# Substitutions in a nanobody against a tetrapyrrole methylase domain

The target was a tetrapyrrole methylase domain-containing protein from Eubacteriales.

Target sequence: MSGQPTRRFVFEAFLPFDKKERADVLEELKNETRTIIIHEAPHHLAALIDELTGVLGGDRSVSICKELTKRYEKVWKTTLEEASQFYKSQQPRGEYVLVIAGRDRQELKLEKQKSWDAMSIQEHVSMYENQGIDRKEAMRMAAKDRGISKRDVYQQLLS

Starting nanobody, numbered sequentially rather than by an antibody scheme: QVQLQESGGGLVEAGGSLRLSCLGSGLFSSLIAVGWFRQAPGKEREFVASIILITDVKNYADSVKGRFTISRDNAKNTVYLQMSSLKPEDTAVYYCAGQVPRRPLVWGQGTQVTVSS

Co-folded model of the target and the binder:
Amino acid sequence: MSGQPTRRFVFEAFLPFDKKERADVLEELKNETRTIIIHEAPHHLAALIDELTGVLGGDRSVSICKELTKRYEKVWKTTLEEASQFYKSQQPRGEYVLVIAGRDRQELKLEKQKSWDAMSIQEHVSMYENQGIDRKEAMRMAAKDRGISKRDVYQQLLS
Amino acid sequence: QVQLQESGGGLVEAGGSLRLSCLGSGLFSSLIAVGWFRQAPGKEREFVASIILITDVKNYADSVKGRFTISRDNAKNTVYLQMSSLKPEDTAVYYCAGQVPRRPLVWGQGTQVTVSS
């Protein structure tokens, strides 16, 4: 394998019992674009699904796989929200594997571009200028961050 | 523990089809996923397709969507890559890889696919 490393094509997540470490793993999962597998789900499947729903969103696709006699005999394809609602009235037992769709790469890109809406274009350009970048280049960098043209940045600065 | 061997590569004209096989030996049931990767001369190895064995969930690189199909036959411990509408750009060495929980990826030795124009 040396000299030809390839990134894993499926992200295998392990959720520790420690609350801080667990929160760190869940935060990492928010932006994971690969298919996520959570192996050896705890006996409290409903609580796990509720956690995942809060972190990943209720619309996220999931396959819930029950392990029977060390083979997976039941697979339910659903969303995190639907699974969360189902397990409010159920007390499942046994071991499960959750196969969760990764985050859409285009949605992630658009979210990052829109995150700049929290500050004005003037503030964004000034941020780069305060780092020693001249105004013309600062405008280009702000335009790139936001996914808009340099002309649009210029027009906003005129108003 | 699990060993993978590709077969089915060869020379094919553009627009043609090939089916690659990834045969597993040993603890095939320990795999959670199998993927296909390819490496063209002078390029980095890139993802092509994957299948999650317990759910049959499949993923494809954008460059092959609609042309390639991944499938499996558990009775034969084999994962297939059906390639259609082949283009010269698909020319590469194709590798299968298996993902075993908590272990490094298991790689086959590769099979050459050459698409002539």

Nothing here rests on a binding measurement; every structure and every effect was predicted.

## 1. G35Y+I52M+R102Y

The starting nanobody served as the first template. Its G35 in CDR1 grazed target F9, and I52 in CDR2 lay against target T35 and V99. In CDR3, R102 rested on target F14 and made a backbone hydrogen bond to target E12.

The three substitutions were computed to be strongly unfavorable. The design could not be placed reliably on the target, so there were no new contacts to interpret. A tyrosine replacing glycine may have crowded target F9, but no single substitution could be blamed.

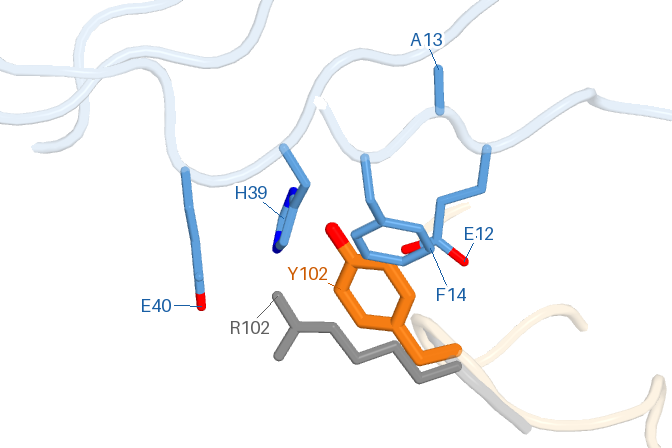
R102Y laid onto the template's pose near target E12, F14 and E40, with the old side chain gray, the new one orange and target residues blue. Throughout, dashed lines are the polar contacts of just the one model drawn; a bond that most other predictions lack is treated as absent in the text.

## 2. Q99F+V100Q+R102Y

Here R102Y came with two other CDR3 substitutions. Binder Q99 had contacted target F9 and V10, hydrogen bonding to the latter's backbone, while binder V100 only brushed target R8 and E12.

This design was expected to reduce affinity, and its position on the target was uncertain. Phenylalanine cannot make the glutamine's side-chain hydrogen bond, a plausible cost, although the other substitutions may have contributed.

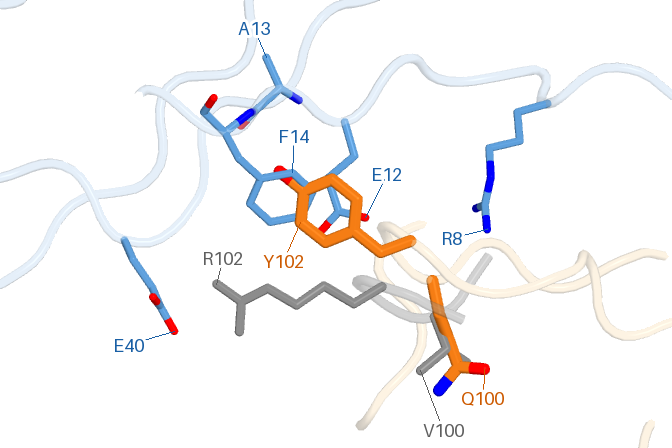
R102Y and V100Q laid onto the template's pose, with target R8, E12 and F14.

## 3. A33V+V34L+R102K

In CDR1, A33 sat against target F9 and V34 scarcely reached it. Binder R102, the partner of target E12 and F14, became another long, positive residue.

Predicted affinity was essentially unchanged, and the template was kept. Binder K102 reproduced the arginine's contacts, and V33 extended to target V10. Binder Q99 gained a hydrogen bond to target E12 but lost its packing against target V10, while binder W107 left target T6. The gains and losses may simply have cancelled.

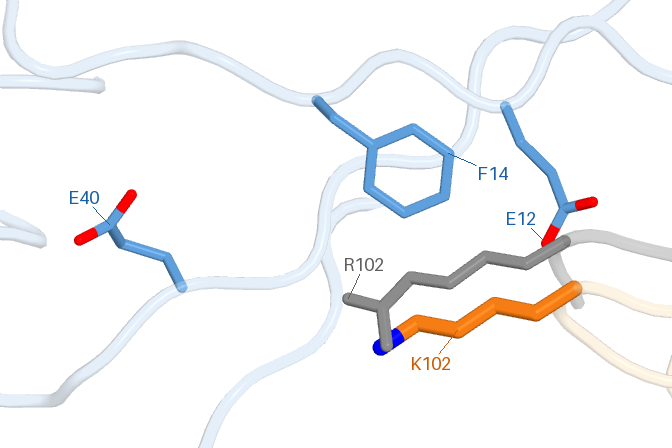
R102K beside target E12, F14 and E40.

## 4. R103G

Binder R103 in CDR3 hydrogen bonded to target R8 through its own backbone. Removing the side chain was computed to be neutral, and the substitution was not carried forward. Glycine made the same bond, suggesting that the main chain did the work at this position.

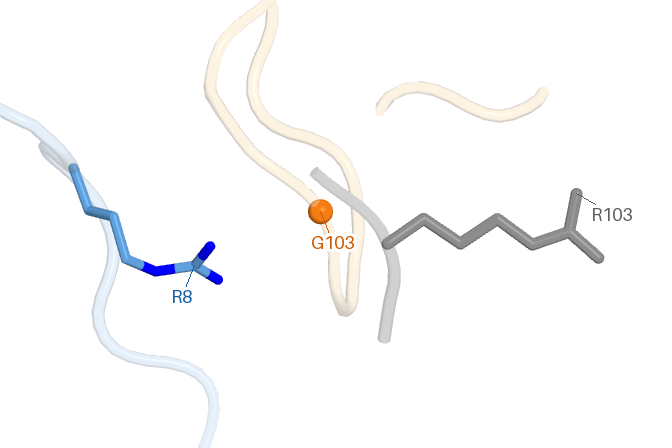
R103G next to target R8.

## 5. R103Q+L105M+V106E

Along with R103, this design changed two later CDR3 residues: L105, which leaned on target F9, and V106, which had no consistent partner.

The combination was expected to leave affinity about where it was, so the template stood. Binder M105 touched both R8 and F9 of the target, whereas binder Q103 lost the backbone bond and only skimmed R8. This end of the loop appeared fairly tolerant.

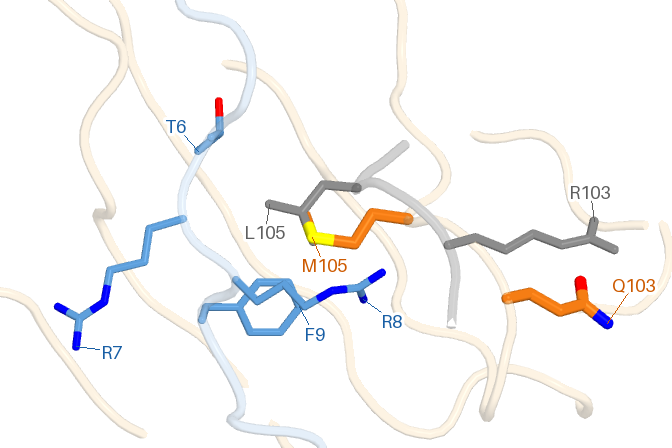
L105M and R103Q alongside target T6, R7, R8 and F9.

## 6. I52V+L53R+T55V

All three substitutions fell in CDR2. Binder I52 had touched target T35 and V99, and L53 made no lasting contact. Binder T55 lay on the target's strand residues S63 and V99, with a backbone hydrogen bond to target K77.

The design was expected to enhance affinity greatly and became the template. Binder V55 now nestled among target S63, C65, V75 and V99. Binder V52 kept target V99, and R53 found no partner. Elsewhere, binder I32, A33 and V57 picked up target E12, V10 and V99, respectively, although binder R102 lost its bond to E12.

Valine has nearly the shape of threonine, with a methyl replacing the hydroxyl, which probably suited this largely nonpolar patch. The substitutions arrived together, however, so the gain could not be assigned to T55V alone.

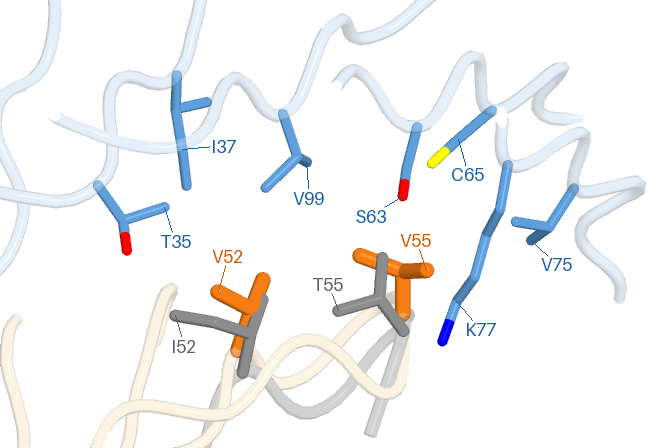
T55V and I52V with target I37, S63, C65, V75 and V99.

## 7. V52A+V57F+R103G

In the new template, binder V52 and V57 both pressed on target V99. One was shortened and the other enlarged, while binder R103, still bonded to target R8, again became glycine.

The result was computed to be highly unfavorable. Binder A52 lost touch with the target, while F57 spread over target T35, S61, V99, I100 and A101. Binder I54 and V55 came away from target V97 and C65, respectively. Since R103G had been neutral earlier, the CDR2 pair was the likelier cause, with the ring perhaps gaining its contacts at the expense of the loop's fit.

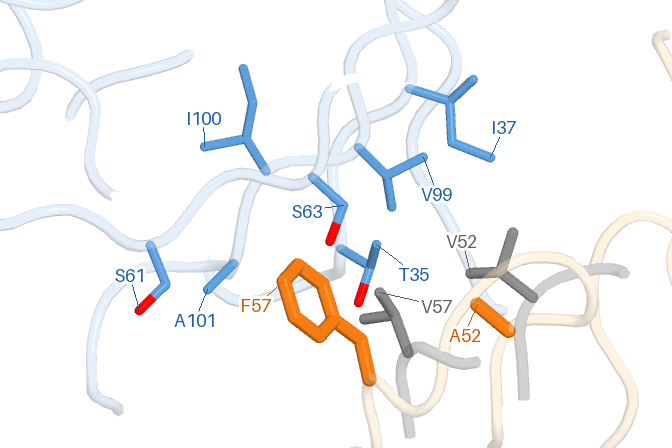
V57F and V52A near target T35, S61, V99, I100 and A101.

## 8. A33Y+G35L+D56L

Binder A33 was tucked against target F9 and V10, with G35 at the edge of F9. In CDR2, D56 made a backbone hydrogen bond to target K77.

These substitutions were expected to reduce affinity sharply. The nanobody adopted a different pose, with Y33 against target M127 and hydrogen bonded to its backbone and to target N130. Binder L35 also met N130, and L56 had no regular partner. The larger CDR1 side chains probably could not be accommodated around target F9.

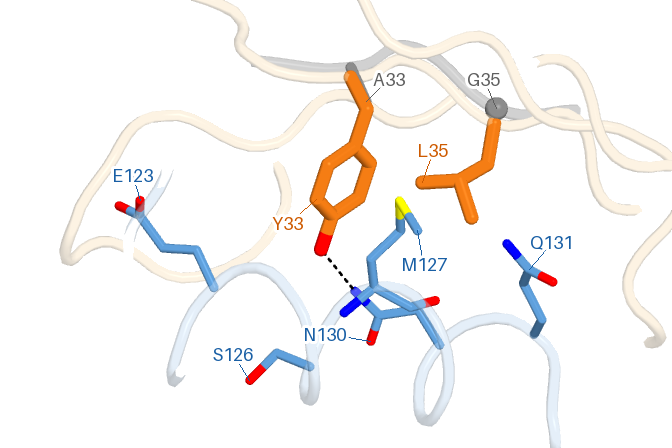
A33Y and G35L near target M127 and N130, with the template laid onto the new pose.

## 9. S29L

Binder S29 in CDR1 had no persistent contact with the target. Leucine there was computed to be very unfavorable. It made no stable contact either, yet binder I32 lost target V10 and E12, and binder I54 lost target V97. The contacts at position 29 did not explain this; an altered CDR1 conformation was one possibility.

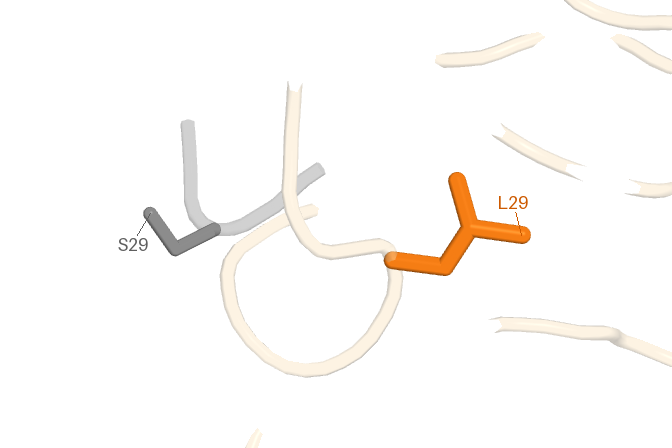
S29L with the template laid onto the new pose and no target residue close enough to draw.

## 10. V55K

Binder V55 occupied the patch formed by target S63, C65, V75 and V99. Lysine in its place was expected to reduce affinity severely, and no dependable pose emerged. Burying a charge among mostly nonpolar side chains, close to the target's own K77, was the likely penalty.

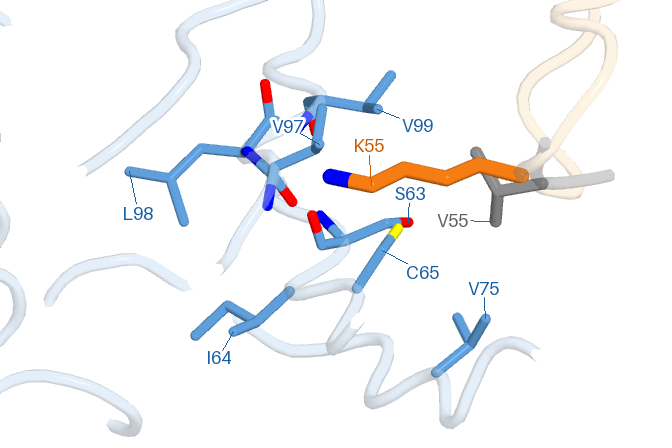
V55K laid onto the template's pose, with target S63, C65, V75 and V99.

## 11. V34L+I54V+G98K

Binder I54 bridged target C65 and V97, whereas V34 in CDR1 and G98 in CDR3 made only glancing contact with target F9.

The set was computed to be unfavorable. The shorter binder V54 lost both partners and merely grazed target V75, although binder V55 gained a backbone bond to target K77. Binder L34 and K98 remained marginal to target F9. Lost reach at position 54 was a reasonable explanation, but replacing the glycine could also have mattered.

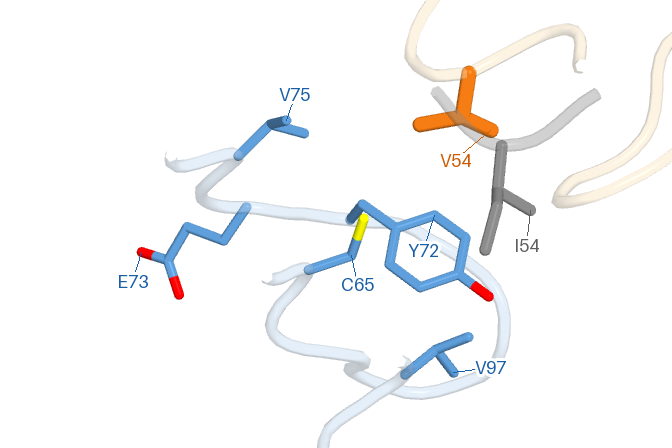
I54V among target C65, Y72, V75 and V97.

## 12. V55F

This design put an aromatic ring where binder V55 met target S63, C65, V75 and V99. The substitution was expected to reduce affinity. Phenylalanine kept those partners and binder V52 gained target I37, but binder I54 traded target V97 for Y72. Nonpolar character alone seemed insufficient, as the extra bulk may have displaced the neighboring isoleucine.

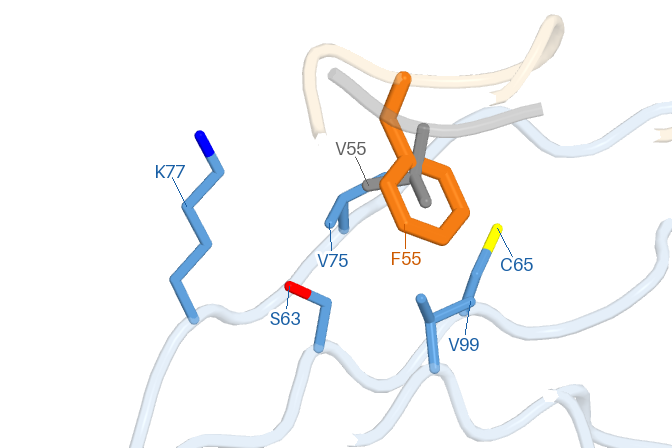
V55F with target S63, C65, V75, K77 and V99.

## 13. I54K+D56Y+V57I

In the template's CDR2, I54 covered target C65 and V97, the D56 backbone bonded to target K77, and V57 touched target V99.

Changing all three was computed to be strongly unfavorable and left the binding geometry unresolved. A lysine facing the nonpolar strands was a natural suspect, as at position 55, though its effect was not isolated.

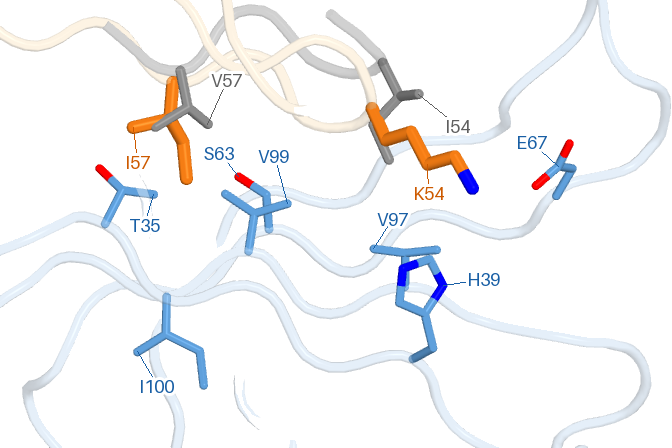
V57I and I54K laid onto the template's pose, near target T35, E67, V97 and V99.

## 14. A97F

Binder A97, at the base of CDR3, sat directly against target F9. Phenylalanine here was expected to reduce affinity by a wide margin. No trustworthy pose was obtained, but the simplest reading was that the added ring took up space needed by target F9.

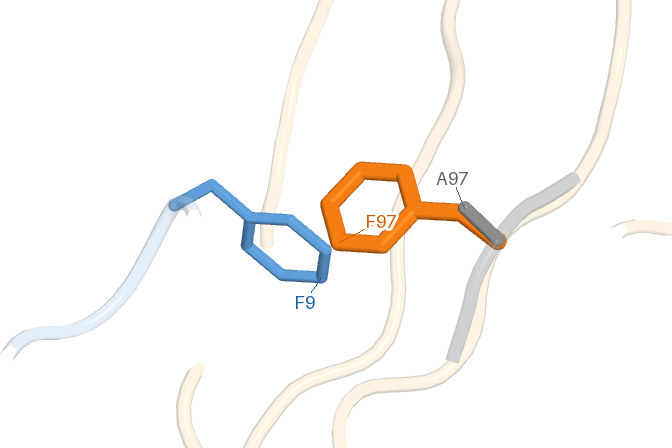
A97F laid onto the template's pose beside target F9.

## 15. V52F

Binder V52 rested on target V99, and this time it was changed alone. The substitution was computed to be highly unfavorable, with no convincing placement of the nanobody. The gap between CDR2 and the target's strands was probably too tight for a rigid aromatic side chain.

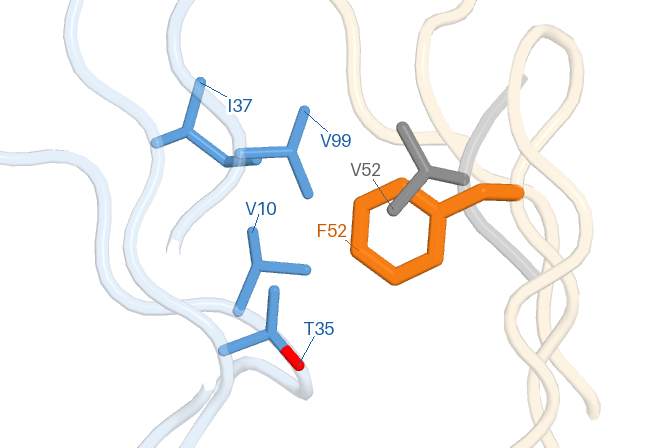
V52F near target V10, T35, I37 and V99.

## 16. Q99E

Binder Q99 lay along target R8 and F9 and hydrogen bonded to the backbone of target F9 and V10. Glutamate has almost the same shape but carries a negative charge.

The substitution was computed to be favorable, and this design became the template. Binder E99 kept the hydrogen bonds, added packing against target V10 and formed a salt bridge with target R8. Farther away, binder V52 reached target I37, binder N59 bonded to the backbone of target T33, and the backbone of binder Y60 bonded to target R105. Binder I32 and A33 both let go of target V10. The gain most likely came from pairing with the arginine's charge while preserving the existing fit.

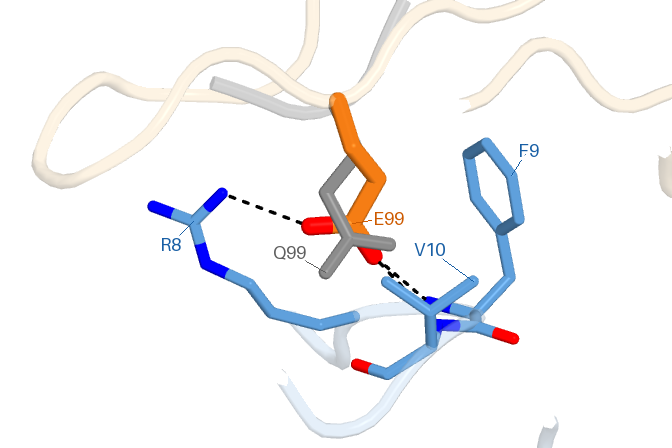
Q99E with target R8, F9 and V10.

## 17. D56E

In this template, binder D56 made only light contact with target K77. Lengthening it by one methylene was expected to reduce affinity. Binder E56 still just brushed K77, with no salt bridge, while binder V52 lost target I37 and binder I54 lost target V97. The cost appeared indirect, perhaps because aspartate better supported the shape of CDR2.

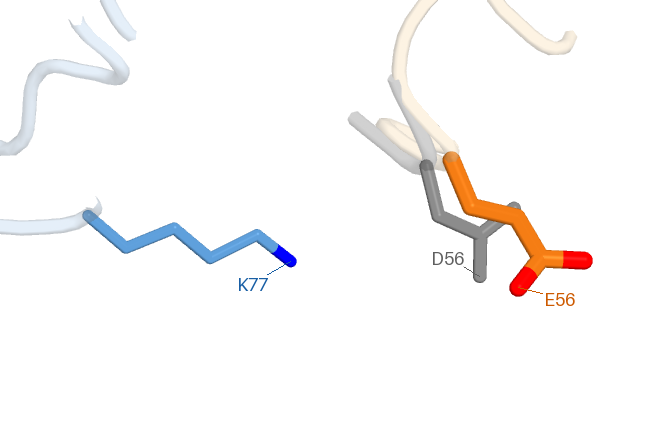
D56E beside target K77.

## 18. G98T

Binder G98, immediately before E99, lay at the fringe of target F9. Threonine there was computed to be unfavorable. It engaged F9 no more closely, and the pose shifted. Binder F28, I32 and A33 gained target K70, V97 and V10, respectively, but in CDR2, V55 lost target C65, V57 lost target V99 and N59 lost its bond to target T33. Glycine's small size or backbone freedom may have helped seat the nanobody, which would also fit the design containing G98K.

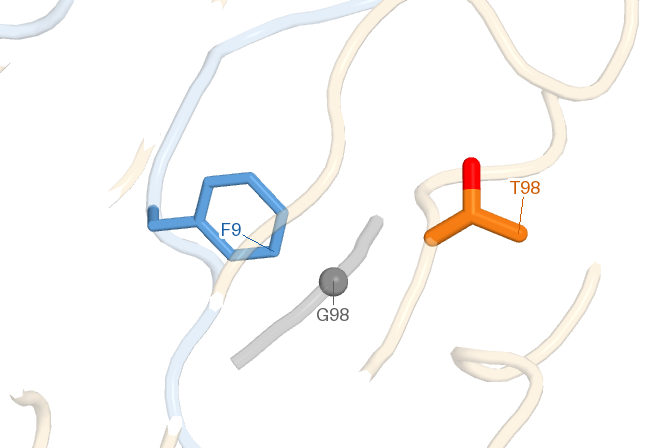
G98T next to target F9.

## What the predictions favored

The best design was number 16, carrying I52V+L53R+T55V+Q99E. Together these substitutions were expected to enhance affinity greatly over the starting nanobody, although the interface was modelled with only moderate confidence.

Final sequence: QVQLQESGGGLVEAGGSLRLSCLGSGLFSSLIAVGWFRQAPGKEREFVASIVRIVDVKNYADSVKGRFTISRDNAKNTVYLQMSSLKPEDTAVYYCAGEVPRRPLVWGQGTQVTVSS

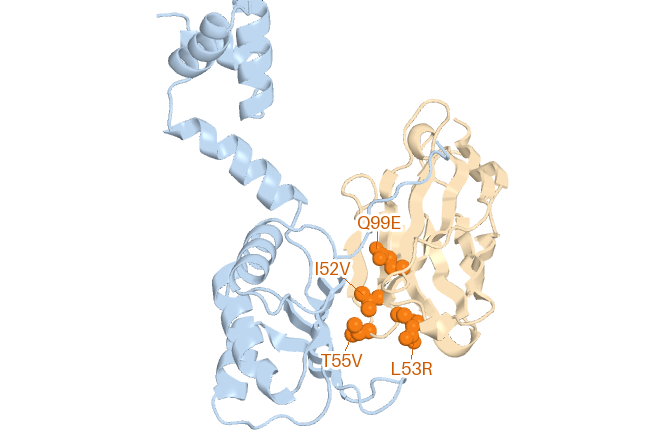
The whole final complex, with the target pale blue, the binder pale orange and the side chains that differ from the start as orange spheres.

On the target's strand surface around I37, S63, C65, V97 and V99, the predictions favored branched aliphatic side chains from CDR2: valine at 52, 55 and 57, and isoleucine at 54. The contact between binder I54 and target V97 disappeared in several unfavorable designs, making it a useful sign of how well the loop sat. Binder R53 was carried along without evidence of a contribution of its own.

Around target F9, the models favored an enclosure of binder A33, F37, F47, S50 and L105, with small residues retained at 35, 97 and 98. Beside it, they preferred glutamate at binder position 99, able both to pair with target R8 and to hydrogen bond to the target's backbone. Binder position 103, which acted through its main chain, tolerated glycine, and 102 accepted lysine.

The predictions argued against lysine or aromatic bulk on the contact face of CDR2, against large side chains crowding target F9, and against treating binder S29, D56 and G98 as free to change because they made little contact. Above all, they favored substitutions that kept a side chain close to its original size while matching its polarity or charge to the target surface opposite.